# Side-chain changes in a minibinder against a dodecin domain-containing protein

The target was a dodecin domain-containing protein from an Actinomycetes bacterium: MAPFQEGGSPMPVEKSIDLYATGASVEAAVTEAVERASLTLRGLKSFEVVEVGGTVDDDGALTYRVLVRIWFTIKEQVHE

The starting design was a 90-residue minibinder: SSEAELIEELRDNIAGFIEGQAEYIAKSPDKEDFPVRANIDLDFDPDSEDMKKFIAYFKSLEEDIKRRLPVELEIEFSKGEMRIFIKRRQ

Folding the sequences together gives this model.
Amino acid sequence: MAPFQEGGSPMPVEKSIDLYATGASVEAAVTEAVERASLTLRGLKSFEVVEVGGTVDDDGALTYRVLVRIWFTIKEQVHE
Amino acid sequence: SSEAELIEELRDNIAGFIEGQAEYIAKSPDKEDFPVRANIDLDFDPDSEDMKKFIAYFKSLEEDIKRRLPVELEIEFSKGEMRIFIKRRQ
């Protein structure tokens, strides 16, 4: 879901990138994906979790895998 | 022309992301679980001259990064989708 609180441009300057991440919990995996993206990707605005899955090892331990959709602006010029 | 400017801004942002992630992975402790796997819907004509230039730019960037950094990097284009994979070279 794109950020849509900005005024009525019919051609949004927003794009998304879907990042996979893993972790011991959903929260840890999502946080890592977003924080790593924020280091180098400009204009980050929001994220959503598109998929959650995981694996169960022989000891019953869980590893979560998430697909995070991260929304960013290409050229953020908002007049007020 | 406004579309061309947006494509160039997108190109530059994605390029900065790829290069920055590759540098981060190259300088991290030797851990196998630091890969990047990403997908981006480009939403422009896959047969356009702008798309051809976009693809050529990233193929050149891929080659340059793999020459300079100890990473494996794959950038693939299919049906207006860009797929990126980066991991430390073992």

The site on the target comprised a strand running through K15 to T22, a helix bearing R36 and T40, and hydrophobic residues including I17, L19, L41, F72 and I74. The binder's first helix lay across this surface, while its first strand paired with the target's backbone at D18 and Y20. All structures and binding effects described here, however plausible, were computed rather than measured. Each round tested changes to the best design so far, the incumbent.

## Round 1: V36->T and A38->W

In the binder's strand, V36 grazed target L19 and R36, and A38 rested against target I17 and L19. Compared with the incumbent, the variant was predicted to bind worse. W38 kept alanine's partners, but hydrogen bonds to target T40 and R36 disappeared elsewhere, perhaps because the large ring shifted the binder.

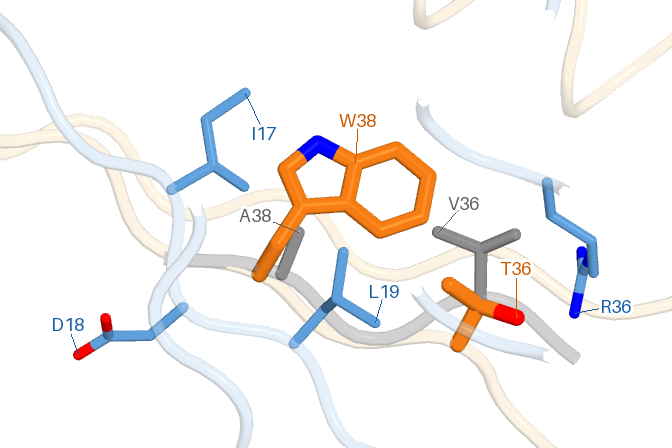
A38->W and V36->T beside target I17, D18, L19 and R36, with old side chains gray, new ones orange and target residues blue. Each close-up shows one of several predicted models, with close polar atoms joined by dashes; a bond that most other predictions lack is treated as absent in the text.

## Round 2: G16->P and A38->K

Helix residue G16 lightly touched target T40, while A38 met target I17 and L19. Predicted binding deteriorated. K38 lost the contact with target I17, and binder Q21 lost hydrogen bonds. Either a proline within a helix or a charge against hydrophobic residues could have been responsible.

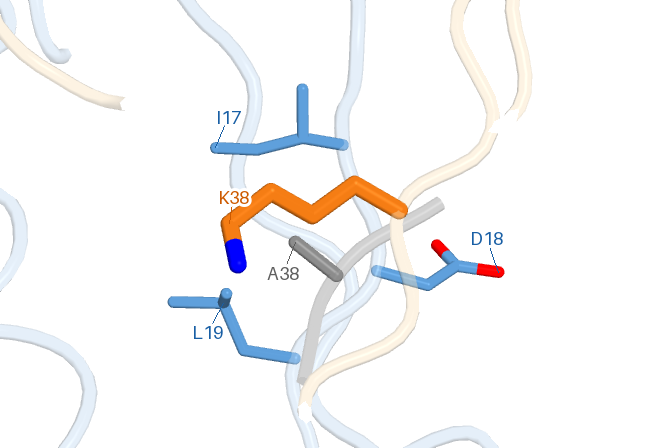
A38->K beside target I17, D18 and L19.

## Round 3: A38->M and D41->E

Binder A38, over target I17 and L19, changed together with D41, whose backbone hydrogen-bonded to target K15. The variant's modelled binding paralleled that of the incumbent, which was retained. M38 preserved the packing, suggesting room for a flexible nonpolar chain. New packing by binder L6 and F34 may have offset the loss of several hydrogen bonds.

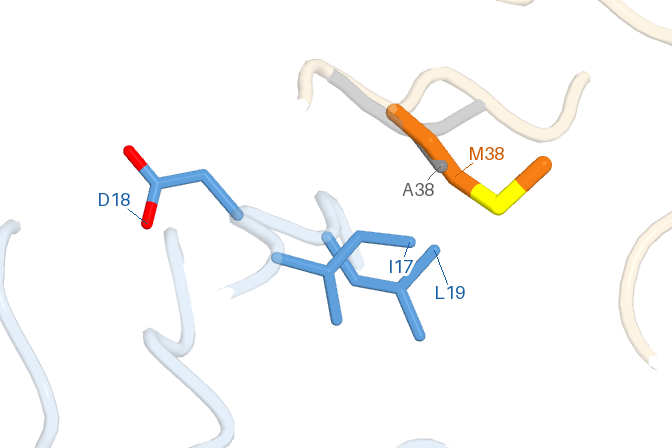
A38->M beside target I17, D18 and L19.

## Round 4: N13->S and R37->S

Helix residue N13 hydrogen-bonded to the backbone of target R42 and leaned on R42 and F72; strand residue R37 paired with target Y20. Swapped into the incumbent, the serines left predicted binding about the same. S13 lost the hydrogen bond, whereas S37 kept the strand pairing, which runs through backbone atoms.

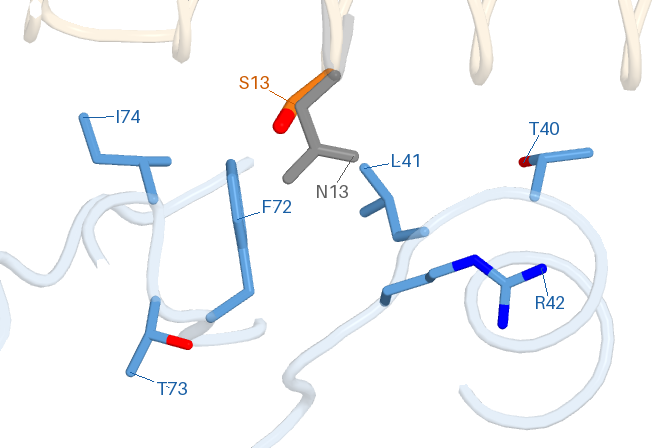
N13->S near target L41, R42, F72 and I74.

## Round 5: N13->F and L42->E

Binder N13, bonded to the backbone of target R42, was replaced along with loop residue L42, which brushed target K15. For computed binding, the pair was harmful. F13 lay against target L41, R42, F72 and I74, and E42 formed a salt bridge with target K15. These gains may not have repaid the lost hydrogen bonds and binder L10's lost contact with target F72.

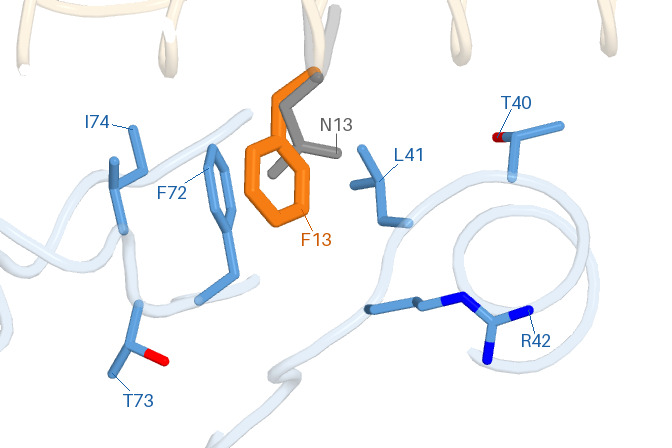
N13->F near target L41, R42, F72 and I74.

## Round 6: N39->S and D41->P

Through their backbones, strand residues N39 and D41 bonded to target D18 and K15, respectively. Set against the incumbent, the variant was predicted to bind better, and both changes were carried forward. S39 kept the pairing, P41 only skimmed target S16, and binder F44 settled against target K15. Proline may have steadied the strand's end, although its effect was not isolated.

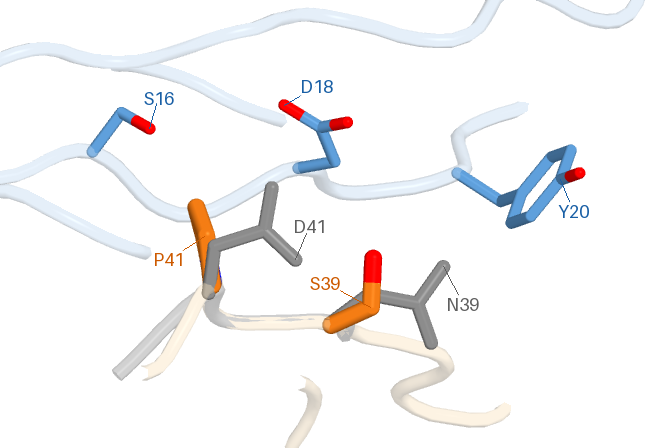
N39->S and D41->P beside target S16, D18 and Y20.

## Round 7: D12->T and D43->N

Helix residue D12 scarcely reached target R42, and loop residue D43 formed a salt bridge with target K15. In the prediction, binding deteriorated. T12 gained a hydrogen bond to target R42, but both the salt bridge and binder F44's packing vanished, suggesting that the hold on target K15 mattered more.

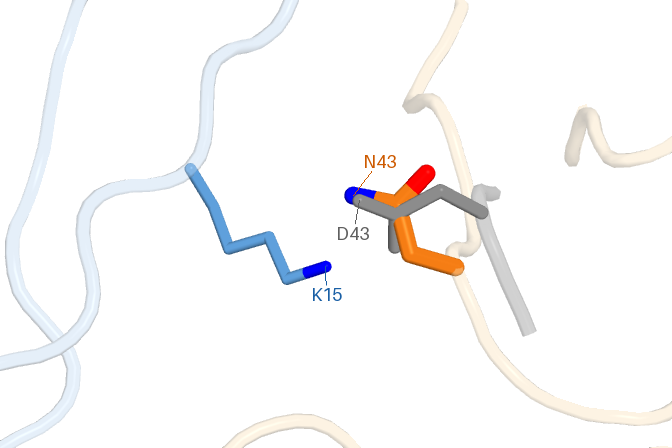
D43->N beside target K15.

## Round 8: N13->Q and R37->E

Binder N13 contacted target R42 and F72, and binder R37 lay along target Y20. In predicted binding, the variant outperformed the incumbent and replaced it. The longer Q13 hydrogen-bonded to the backbones of both target R42 and T73, while E37 kept the pairing and added a salt bridge to target R65. Greater reach and complementary charge could each have helped.

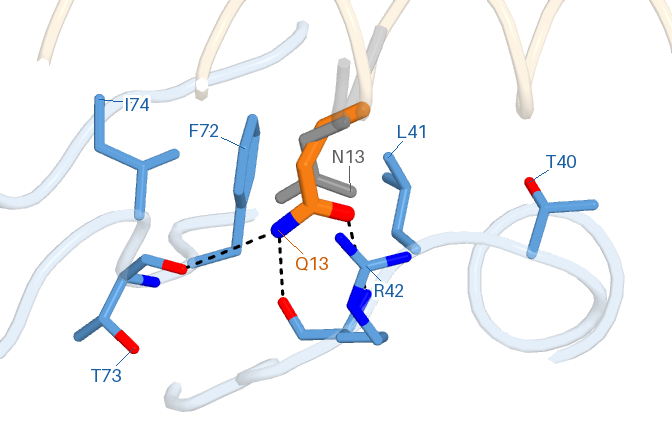
N13->Q near target L41, R42, F72 and T73.

## Round 9: E5->R and P41->F

Helix residue E5 formed a salt bridge with target K75, and P41 grazed target S16. Introduced into the incumbent, these changes impaired modelled binding. R5 exchanged the bridge for packing against target E76, and F41 found no lasting partner. The cost may have come from reversing the charge or from losing proline's rigidity.

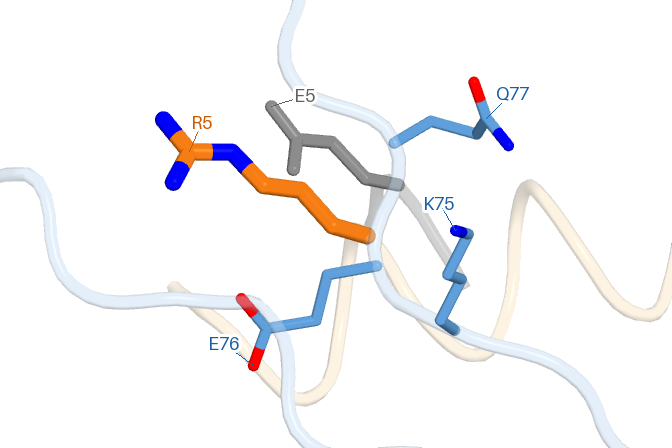
E5->R near target K75, E76 and Q77.

## Round 10: S2->L

At the start of the binder's helix, S2 made only glancing contact with target K75. For predicted binding, the change was inconsequential, and it was not kept. L2 merely brushed target V78, consistent with a peripheral position.

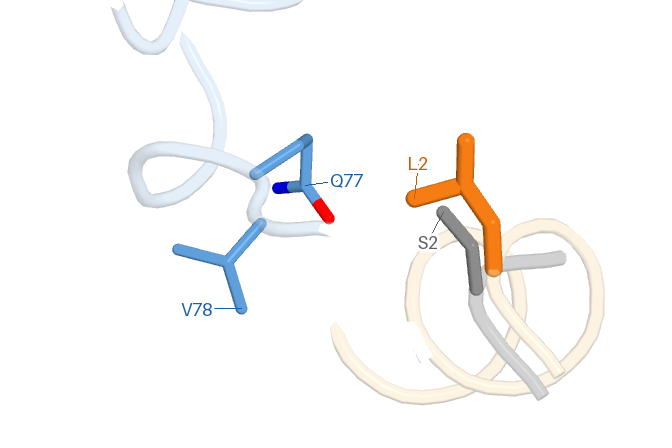
S2->L near target Q77 and V78.

## Round 11: V36->M

Strand residue V36 lightly touched target L19 and R36. The variant's computed binding was judged worse than the incumbent's. M36 packed against target L19, but binder Q21 and F34 lost hydrogen bonds to target R36. The longer side chain plausibly disturbed that neighboring network.

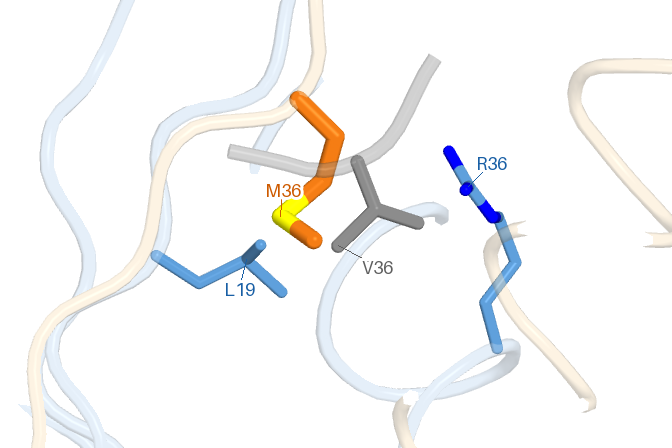
V36->M beside target L19 and R36.

## Round 12: F17->N and I25->L

In the binder's helix, F17 sat against target I17 and L41, while I25 hardly reached target R36. Predicted binding deteriorated sharply. N17 hydrogen-bonded to target T40 and still met L41 but no longer covered I17; binder L25 had no stable contact. Removing the aromatic ring from a hydrophobic patch was the likelier cause.

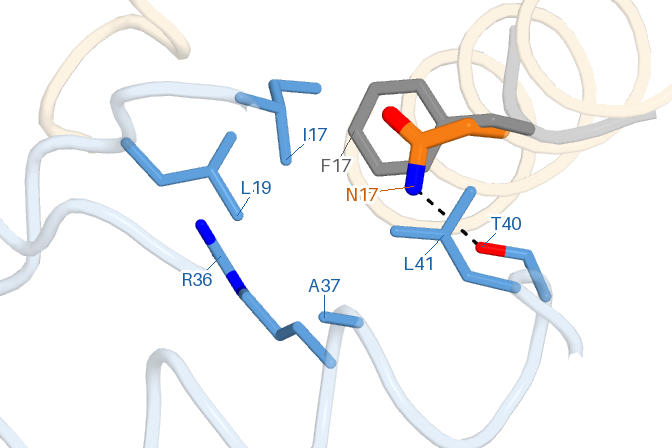
F17->N among target I17, L19, T40 and L41.

## Round 13: S39->Y and I40->L

Strand residue S39 paired with target D18, and I40 rested on target I17. The variant's expected binding matched that of the incumbent, which stayed. Both interactions survived, and Y39 added packing against target Y20, possibly balancing contacts lost by the binder's helix at target K15 and K75.

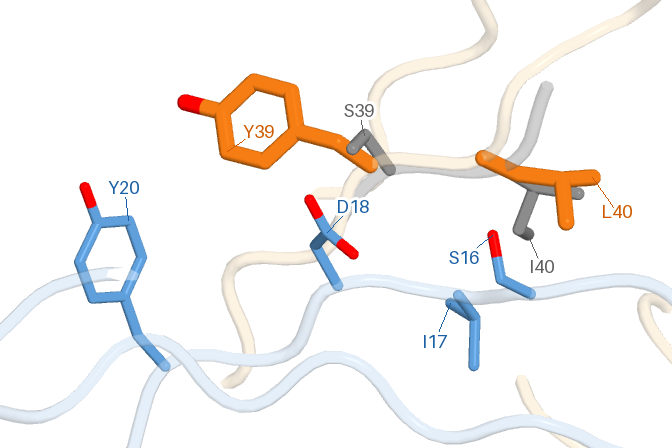
S39->Y and I40->L beside target S16, I17, D18 and Y20.

## Round 14: L6->R and I40->E

Helix residue L6 lay against target V13, I74 and K75, and strand residue I40 against target I17. Placed in the incumbent, the changes severely impaired predicted binding. R6 kept some packing but brought positive charge near target K15, while E40 made only faint contacts. Both put charges on largely nonpolar surface, where shedding water was probably costly.

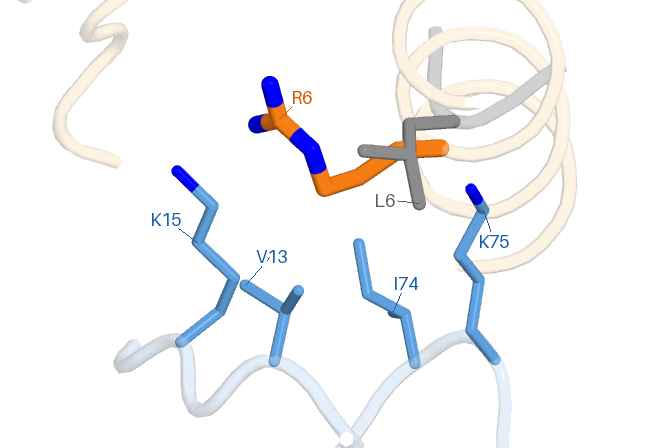
L6->R near target V13, K15, I74 and K75.

## Round 15: E37->K and F44->S

Binder E37 paired with target Y20 and bridged to R65; loop residue F44 by now only grazed target K15. For modelled binding, the changes were harmful. K37 retained the pairing but lost the salt bridge, and S44 made no steady contact. This fitted a preference for an acid opposite target R65, though losing F44 may have contributed.

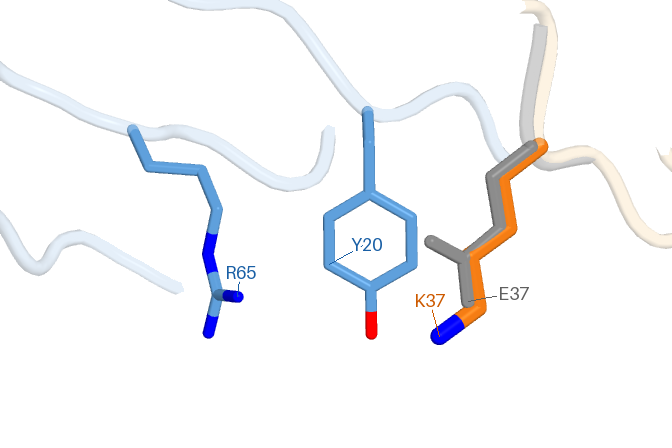
E37->K beside target Y20 and R65.

## Round 16: Y24->R

Late in the binder's helix, Y24 leaned on target R36. Against the incumbent, the variant was predicted to bind better, and it was adopted. R24 still packed against target R36 despite their like charges, so its own contacts did not explain the gain. The benefit may have been indirect: binder F17 gained contacts with target L19 and T40, and binder F34 with target A21.

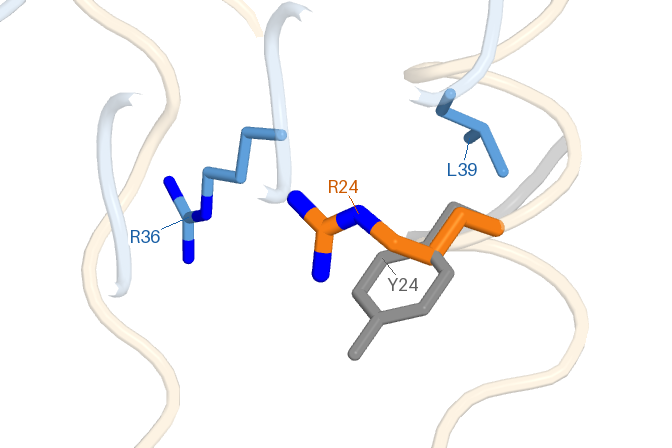
Y24->R beside target R36 and L39.

## Round 17: R24->Y and I40->F

Binder R24 lay against target R36, and binder I40 against target I17. Computed binding declined. Y24 touched target R36 and L39, and F40 reached target F72 as well as I17, but binder F17 lost its newly gained contacts. The reversion could account for this, leaving the effect of F40 uncertain.

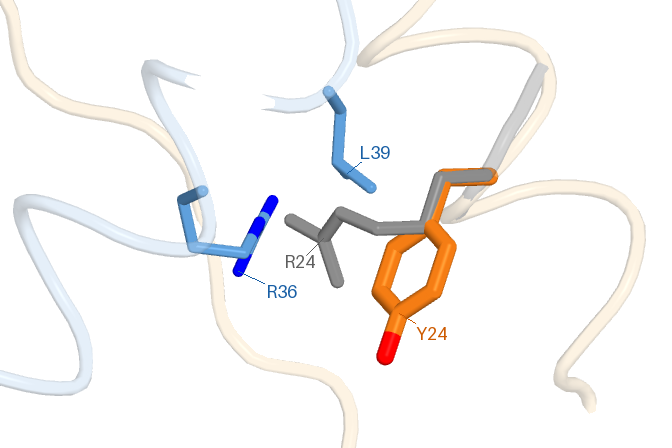
R24->Y beside target R36 and L39.

## Round 18: E9->D and F17->Q

In the binder's helix, E9 rested on target I74, while F17 covered target I17, L19 and L41. The variant's predicted binding fell far below the incumbent's. D9 gained a salt bridge to target R42, and Q17 hydrogen-bonded to target R36, A37 and T40 but left I17 and L19. As with asparagine, polar contacts apparently could not replace the ring's hydrophobic packing.

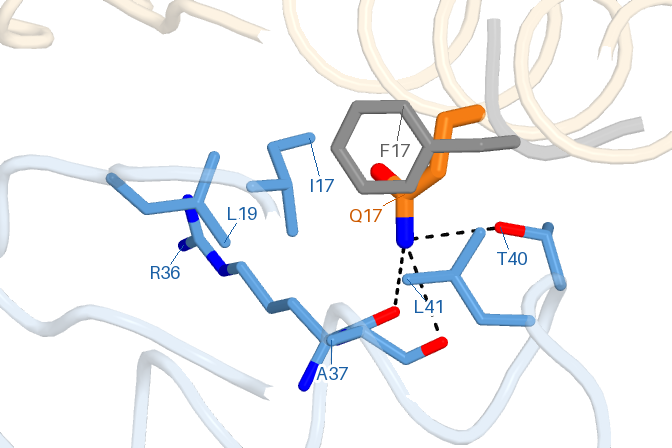
F17->Q among target I17, L19, R36, A37, T40 and L41.

## The resulting design

The best design, from round 16, carried N13->Q, Y24->R, R37->E, N39->S and D41->P. It was predicted to bind far better than the start, with a confidently modelled interface.

Its sequence was: SSEAELIEELRDQIAGFIEGQAERIAKSPDKEDFPVEASIPLDFDPDSEDMKKFIAYFKSLEEDIKRRLPVELEIEFSKGEMRIFIKRRQ

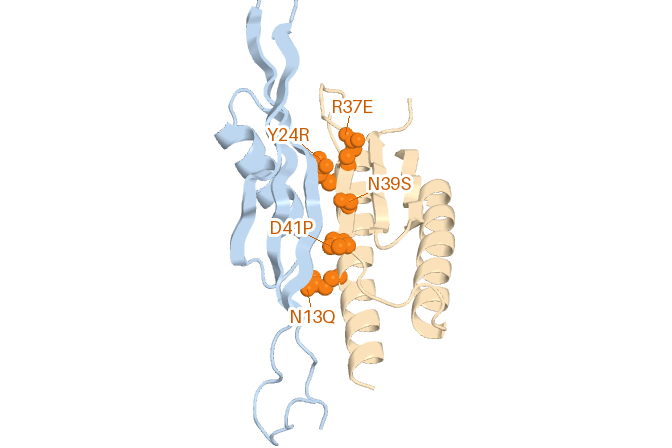
The final complex, with the target pale blue, the binder pale orange and side chains differing from the start as orange spheres.

## What the predictions favored

The predictions favored a hydrophobic center: aromatic F17 over target I17, L19 and L41, aliphatic L6 and L10 by target I74, and nonpolar, nonaromatic side chains at binder positions 38 and 40 against target I17. Binder positions 37 and 39 supplied backbone pairing to target Y20 and D18, which survived every substitution tried there.

Around this center, the favored binder had glutamine at 13 reaching the backbone of target R42, an acid at 37 facing target R65, serine at 39 with proline at 41, and arginine at 24. Of these, only the arginine was tested alone.

Variants with polar replacements for binder F17, or with charges at both 6 and 40, fared worst in the predictions. The results also argued against methionine at binder position 36 and, less directly, against tryptophan or lysine at 38, proline within the helix, and removing the acids at 5 and 43. Added hydrogen bonds or salt bridges did not rescue designs that had given up the ring at position 17.